The target is a DUF4279 domain-containing protein from Bacteroidota, possibly just one domain of it: MKYQNLYIDFEPSWETYNKVTEIIGRIPQKHEKSEFDETNEPSTWWLQLLEDEENDIYVDFINVFMDLLEPKFDKLKNIGIEKENILIWLVYEYEQQCALGFNPKELERLGKNGIALNIDCHERRK

The starting binder is a nanobody: QVQLVESGGGLVQPGRSLRLSCAASGYSIEYYIMAWYRQAPGKQRELVASITWRSNAVYADSVKGRFTISRDNGKNTVYLQMNSLKPEDTAVYYCNVFNSDYWGQGTQVTVSS

Computed backbone of the complex, before any changes:
């Protein structure tokens, strides 16, 4: 299974959280810290692309997330969100072999914007 | 081997302070969210504080204003400064890497007169 996540961090604020939702134009994943009561302010906003289906459809998540982000960088900066606040994260639970490849253009796109990519790749236990 | 080692717990009187440390090895914490949890006897483990890779921190209401989470990526270490300790803060405190099964062994904090 592959989980392709976009994370944006910020000083804790429901106002900032809601502004990020408006700027990005996508419904975020539920805040994992929801076990705090509703007065706790979030410090992260995150979006997950759909998990790979059994049909093994490739999701070009770097370009998908960068397409979302690039037209929004100025608006994000206006609310105090810099590119260093952005993290793209792949969690790859593999069964037999973890095989990953990235084309040079998508890697260049990340590097030019100073946006980090995390990869957490581990074997699924049966 | 990934290891998280908590330290700094102890027995203290109410109103005193402790500083917990979580030293990570075999794993860089640089681009990870780090958290402190605690578990009191007979209770569920609860989130105390978390800190993002840019040092943006969130706290449980019960500790807000008294506890401060911080990180030093150069030392690969996360801290929990615990001020104005109360008996209800008595628990085993655990360090955790968010989105992982990596947990420390825990350090006991006991607040009693």
């Amino acid at each position: 299974m592959k989980y392709q996540n976009l994370y944006i961090d910020f000083e804790p604020s429901w106002e900032t959280y809601n502004k990020v939702t408006e700027i990005i134009g996508r419904i975020p994943q539920k805040h994992e810290k929801s076990e705090f009561d509703e007065t706790n302010e979030p410090s992260t906003w995150w979006l997950q692309l759909l998990e790979d289906e059994e049909n093994d459809i490739y999701v070009d998540f770097i370009n998908v997330f960068m397409d979302l982000l690039e037209p929004k960088f100025d608006k994000l900066k206006n609310i105090g969100i810099e590119k260093e606040n952005i993290l793209i994260w792949l969690v790859y639970e593999y069964e037999q072999q973890c095989a990953l490849g990235f084309n040079p253009k998508e890697l260049e796109r990340l590097g030019k914007n100073g946006i980090a990519l995390n990869i957490d790749c581990h074997e699924r236990r049966k | 081997q990934v290891q998280l080692v908590e330290s700094g717990g102890g027995l203290v009187q109410p109103g005193r302070s402790l500083r917990l440390s979580c030293a990570a090895s075999g794993y860089s914490i640089e681009y990870y969210i780090m958290a402190w949890y605690r578990q009191a006897p007979g209770k569920q483990r609860e989130l105390v504080a978390s800190i993002t890779w840019r040092s943006n921190a969130v706290y449980a209401d019960s500790v807000k204003g008294r506890f401060t989470i911080s990180r030093d990526n150069g030392k690969n270490t996360v801290y929990l400064q615990m001020n104005s300790l109360k008996p209800e803060d008595t628990a085993v405190y655990y360090c955790n890497v968010f989105n992982s099964d990596y947990w420390g062994q825990g350090t006991q904090v006991t607040v009693s007169s």

The site spans a set of target strands carrying Y7, D9, L87, W89 and D120, along with helical E84 and N85 and the loops around E11 and F36. At the start, the binder's CDR1 loop lies against target L87 and W89, while CDR2 gathers around target D9 and reaches F36 together with the framework. CDR3 meets target E32. Residues are numbered sequentially along each chain, not by an antibody scheme.

Every structure and binding effect here is a computational prediction, with no experimental measurement behind it. Each step makes one or more changes to the binder's best design so far, called the baseline.

What does F98->P + S100->T do to CDR3? Binder F98 rests against target E32, while S100 has no steady partner.

Prediction: The pair is expected to hurt badly, and the starting design stays. The variant has no reliable binding pose. Proline removes an aromatic ring and restricts the backbone, which could distort the loop, but the two changes cannot be judged separately.

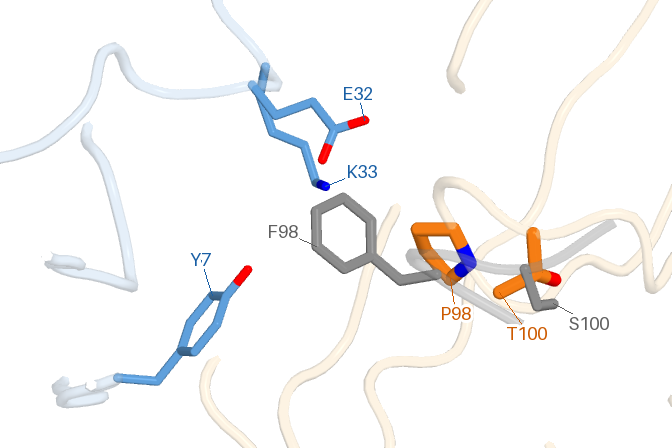
F98->P + S100->T laid onto the earlier pose near target Y7, E32 and K33, with old side chains gray, new ones orange and target residues blue. Here and below, any dashes link polar atoms that lie close in one sampled model; the text counts only contacts that most of the models share.

How does Y32->S fare? This CDR1 tyrosine lies against target W89.

Prediction: It is expected to help, and it joins the baseline. The serine only grazes target N118, so its own contacts do not explain the gain. Removing a bulky ring may let neighboring residues settle better around target W89.

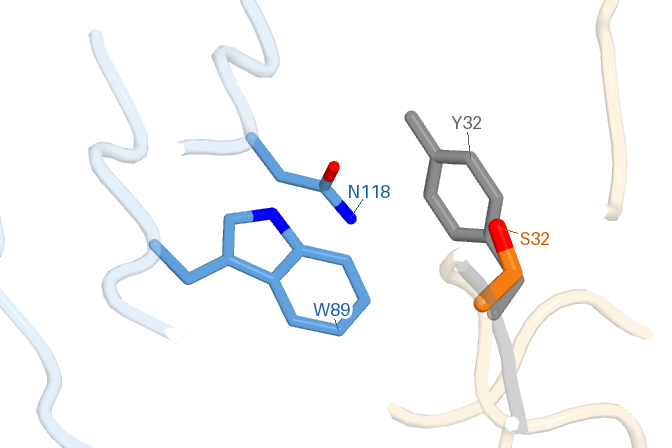
Y32->S with target W89 and N118.

What happens with R54->E? The arginine sits in CDR2, against target D9 and E84.

Prediction: This is expected to hurt a great deal, and R54 stays. No dependable pose emerges. The change puts a negative charge beside acidic target side chains, so repulsion is the likely reason.

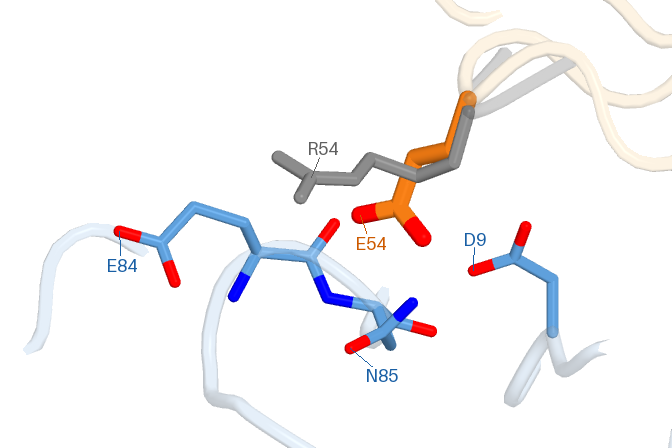
R54->E laid onto the earlier pose, with target D9, E84 and N85.

Does Y59->N make a difference? In CDR2, binder Y59 hydrogen-bonds to target N40 through its own backbone.

Prediction: Little change is expected, so the baseline keeps Y59. The asparagine just brushes target N40, which suggests that neither the ring nor that bond contributes much.

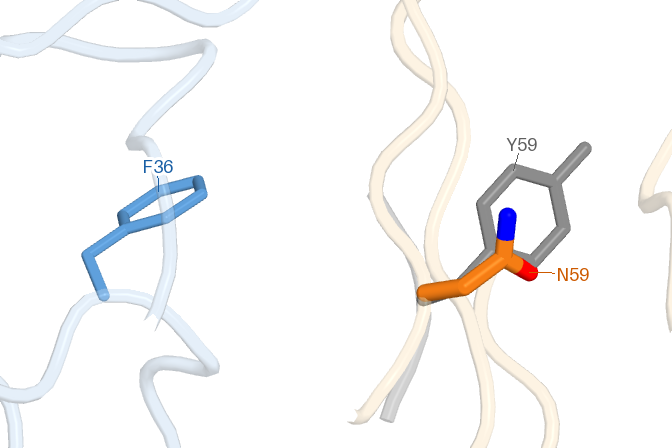
Y59->N with target F36.

What about W53->H? This CDR2 tryptophan nestles among target Y7, D9, N85, I86 and L87, and hydrogen-bonds to the backbone of target E84.

Prediction: Histidine is expected to hurt severely and is dropped. The binder no longer finds a convincing position. Histidine can still donate a hydrogen bond, but its smaller, more polar ring probably cannot fill the same space or reach the same partner.

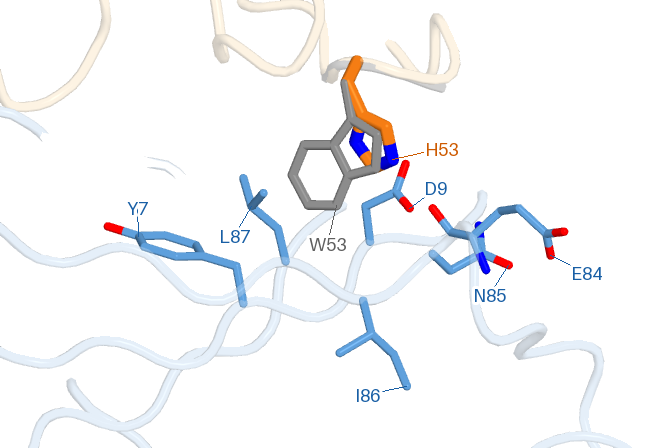
W53->H laid onto the earlier pose, with target Y7, D9, E84, N85, I86 and L87.

How does R54->K compare with the baseline? The CDR2 arginine again starts out against target D9 and E84.

Prediction: It is expected to be about neutral, and R54 remains. Lysine lies against target D9 and hydrogen-bonds to it through the binder backbone, though it loses touch with E84. A long, positively charged side chain of either kind seems to suit this acidic patch.

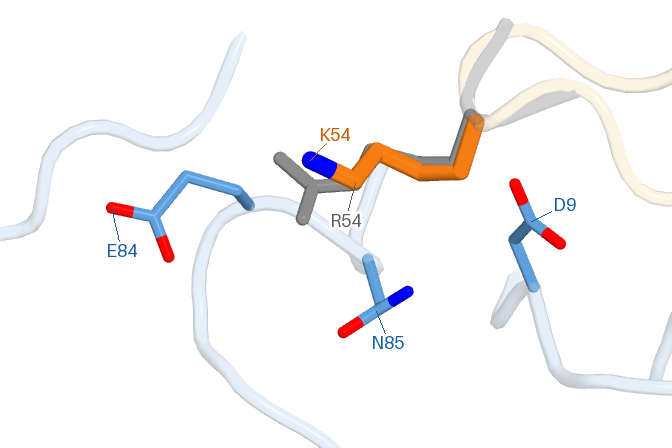
R54->K with target D9, E84 and N85.

What comes of S100->A? This CDR3 serine makes only glancing contact with target D120.

Prediction: The change is expected to help and is carried forward. Alanine sits more snugly against target D120. Elsewhere, binder Y27 meets target W89, I33 meets target T44 and N99 meets target Y7, while the backbone of binder Y31 loses its hydrogen bond to target N118. Removing one hydroxyl appears to let the loops reseat, so the benefit may be spread across the interface.

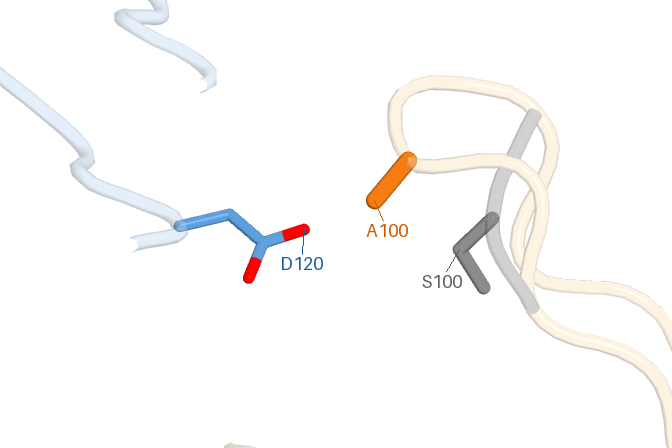
S100->A with target D120.

What is the effect of Y27->Q? The CDR1 tyrosine now leans on target W89.

Prediction: Here it is expected to hurt, so Y27 stays. Glutamine only skims target I119 and D120. Binder I33 loses target T44, and N99 loses target Y7 and W89. Binder V97 does reach target W89, and Y59 and K64 hydrogen-bond to target N40, but these gains apparently do not make up for the lost packing.

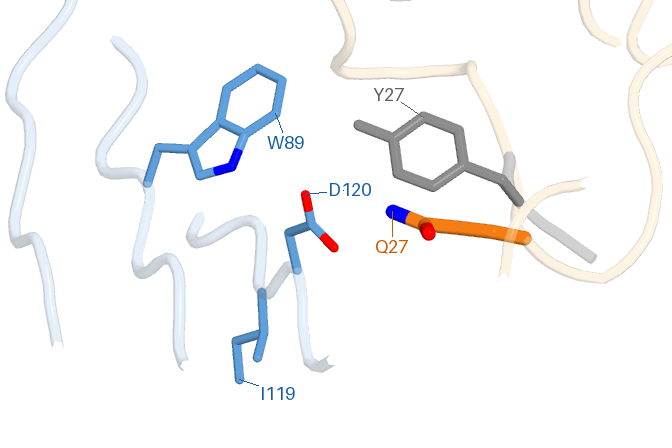
Y27->Q with target W89, I119 and D120.

Where does R54->Y lead? The CDR2 arginine still lies along target D9 and E84.

Prediction: Tyrosine is expected to hurt heavily, and the baseline stands. The model offers no trustworthy pose. A stiff, neutral ring lacks the flexibility and positive charge that arginine and lysine share. Together with the glutamate result, this suggests that merely avoiding a negative charge is not enough here.

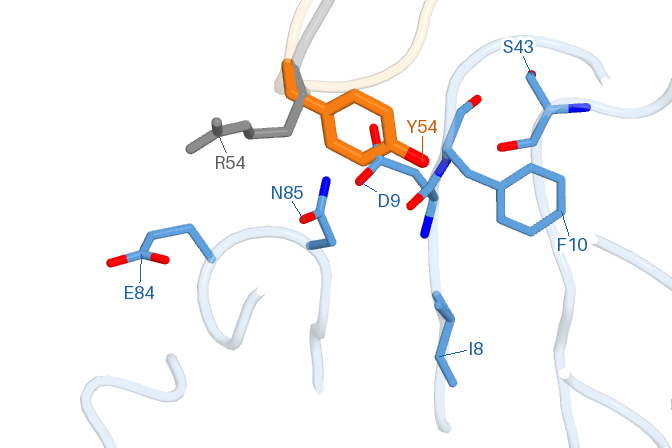
R54->Y laid onto the earlier pose, with target D9, E84, N85 and nearby residues.

What does Y102->H bring? At the end of CDR3, the tyrosine touches target D120 and hydrogen-bonds to it.

Prediction: Histidine is expected to help and becomes part of the baseline. It keeps both interactions with target D120, and framework K64 gains a hydrogen bond to target N40. A compact ring that can carry positive charge may suit the aspartate better, although the unchanged local contacts leave the reason open.

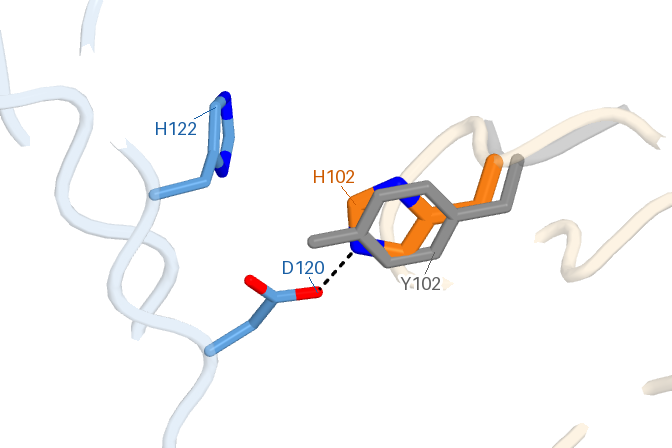
Y102->H with target D120 and H122.

How do Y31->D + R54->K work together? In CDR1, Y31 covers target L87 and A116, and its backbone hydrogen-bonds to target W89. In CDR2, R54 meets target D9 and E84.

Prediction: The combination is expected to hurt sharply and is set aside, with no credible pose. Lysine alone was tolerated on an earlier baseline, so suspicion falls on the aspartate, which replaces a broad ring with a small charged group over a hydrophobic patch. That change is not tested alone, however.

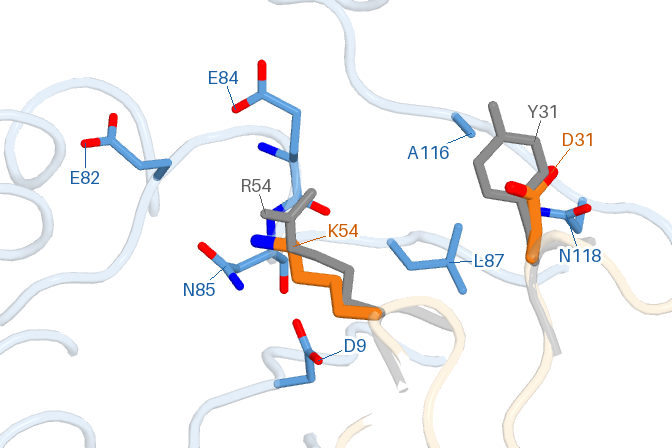
Y31->D + R54->K laid onto the earlier pose, with target D9, E84, L87, A116 and nearby residues.

What follows from Y27->Q + V97->L? Binder Y27 in CDR1 rests on target W89, and V97 in CDR3 has no lasting target contact.

Prediction: Together they are expected to help, and both enter the baseline. Glutamine now lies against target W89 and hydrogen-bonds to the backbone of target I119, while leucine also reaches W89. The longer leucine may supply hydrophobic cover that lets glutamine find a useful position. Y27->Q was predicted to hurt alone, but the baseline has since gained H102 and leucine is never tried by itself, so no single change gets the credit.

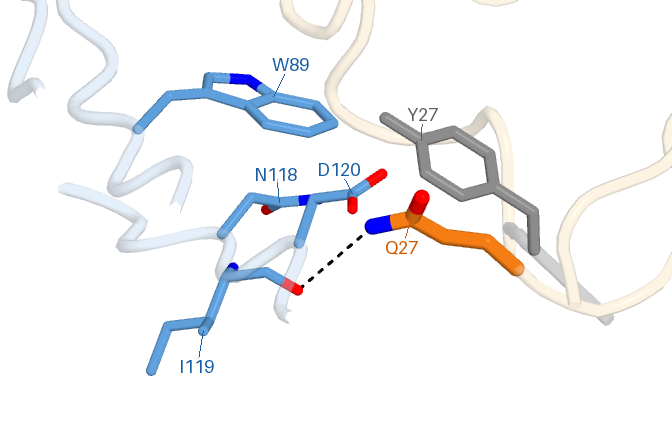
Y27->Q with target W89, N118, I119 and D120.

What if the next change is Q27->R? The CDR1 glutamine touches target W89 and bonds to the backbone of target I119.

Prediction: No real difference is expected, and Q27 is retained. Arginine preserves both interactions and adds a salt bridge to target D120. The cost of shedding water and pinning down a flexible side chain may cancel that attraction.

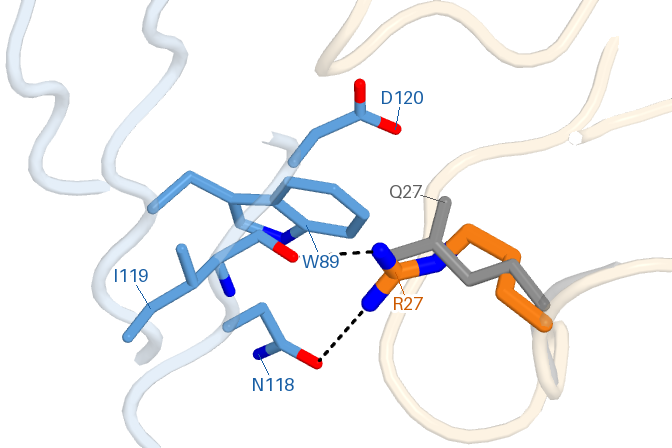
Q27->R with target W89, N118, I119 and D120.

How does the site respond to W53->F? The CDR2 tryptophan now contacts target Y7, I8, D9, N85, I86 and L87, and still bonds to the backbone of target E84.

Prediction: Phenylalanine is expected to hurt, so W53 stays. It holds on to target D9, N85, I86 and L87 but loses Y7, I8 and the hydrogen bond. A backbone hydrogen bond from binder R54 to target D9 and a salt bridge from binder D101 to target K33 do not compensate. Phenylalanine's hydrophobic ring may explain why it fares better than histidine, while only tryptophan offers both the breadth and the ring NH.

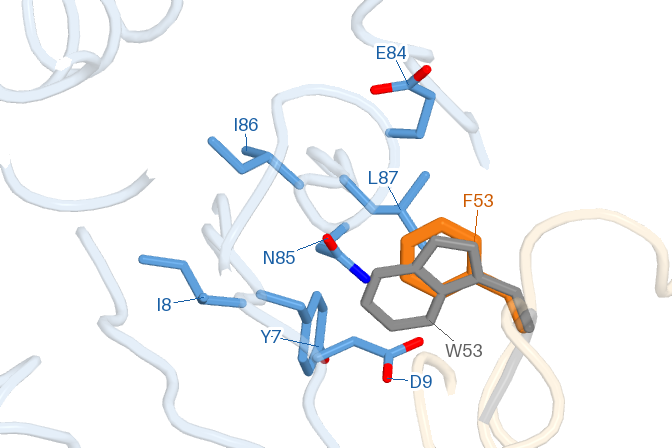
W53->F with target Y7, I8, D9, E84, N85, I86 and L87.

What do W53->K + V58->L do in CDR2? Binder W53 occupies its spot between target Y7 and L87, bonded to the backbone of target E84, while V58 touches target P12 and F36.

Prediction: The pair is expected to hurt greatly and is not kept. Its placement on the target is uncertain. Losing the tryptophan is a plausible cause, given the other replacements there, but leucine's share is unknown.

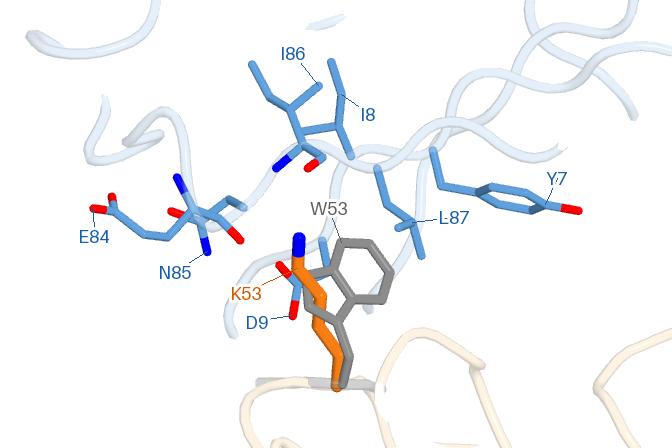
W53->K laid onto the earlier pose, with target Y7, I8, D9, E84, N85, I86 and L87.

How does N99->F play out? This CDR3 asparagine lies against target Y7 and W89.

Prediction: It is expected to hurt by a wide margin, and N99 remains. Phenylalanine touches the same aromatic residues, and binder R54 and N56 gain some contacts. CDR1 suffers, though: Q27 loses target W89 and its bond to target I119, and Y31 loses its backbone bond to target W89. The larger ring probably crowds CDR1 out of position.

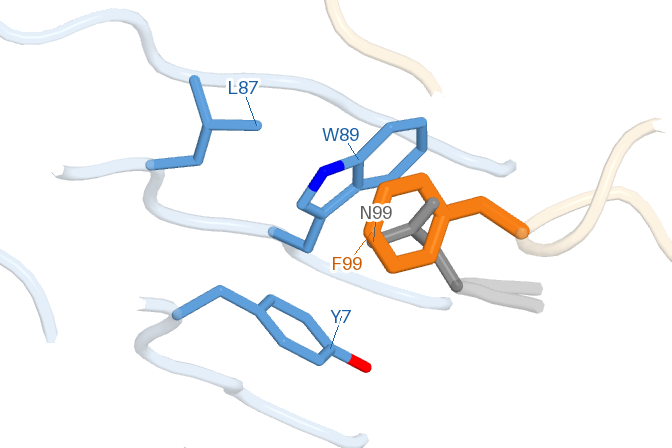
N99->F with target Y7, L87 and W89.

What does Y59->F change? In the current baseline, this CDR2 tyrosine makes only faint contact with target N40.

Prediction: The effect is expected to be negligible, so Y59 stays. The phenylalanine's backbone hydrogen-bonds to target N40, while binder K64 loses its own bond to that residue. As with asparagine, side-chain identity seems to matter little here.

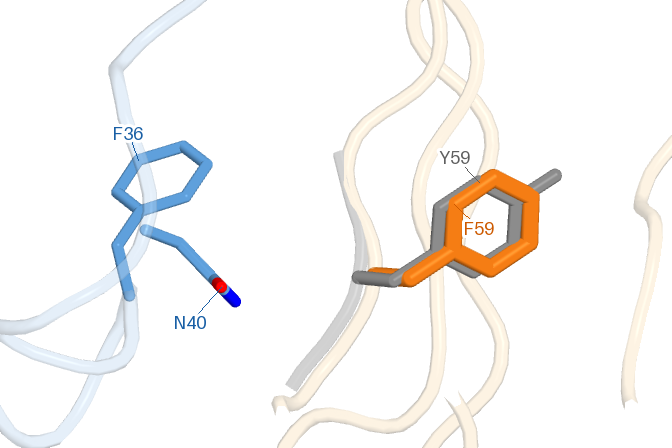
Y59->F with target F36 and N40.

The best design overall carries Y27->Q + Y32->S + V97->L + S100->A + Y102->H. It is predicted to bind far better than the starting nanobody, and its modelled interface is confident.

Its sequence is: QVQLVESGGGLVQPGRSLRLSCAASGQSIEYSIMAWYRQAPGKQRELVASITWRSNAVYADSVKGRFTISRDNGKNTVYLQMNSLKPEDTAVYYCNLFNADHWGQGTQVTVSS

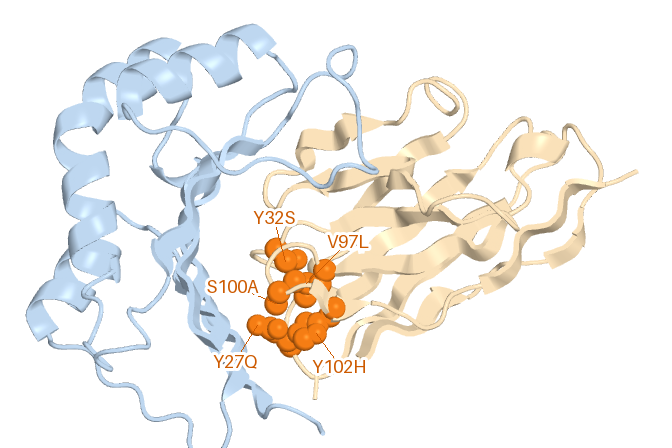
The final complex, with the target pale blue, the binder pale orange and the side chains that differ from the start as orange spheres.

So what does this target want from a binder? In CDR2, the predictions favor tryptophan at 53, filling the space between target Y7 and L87 and bonding to the backbone of target E84. Beside it, they favor arginine or lysine at 54, facing target D9 and E84. Binder T52 and N56 also hydrogen-bond to target D9, though neither is varied.

Around target W89, the predictions favor a close fit among CDR1 and CDR3. That means a small serine at binder position 32, glutamine or arginine at 27 together with leucine at 97, and a compact asparagine at 99. Binder Y31 appears worth keeping over target L87 and A116. Against target D120, alanine at 100 and histidine at 102 are preferred, while position 59 tolerates both replacements tried.

The predictions argue against smaller rings at binder position 53, glutamate or tyrosine at 54, and phenylalanine at 99. Aspartate at 31 and proline at 98 are also suspect, although each appears only in a pair. An added salt bridge or aromatic ring brings no automatic benefit, and a change is best judged by what happens to its neighbors as well.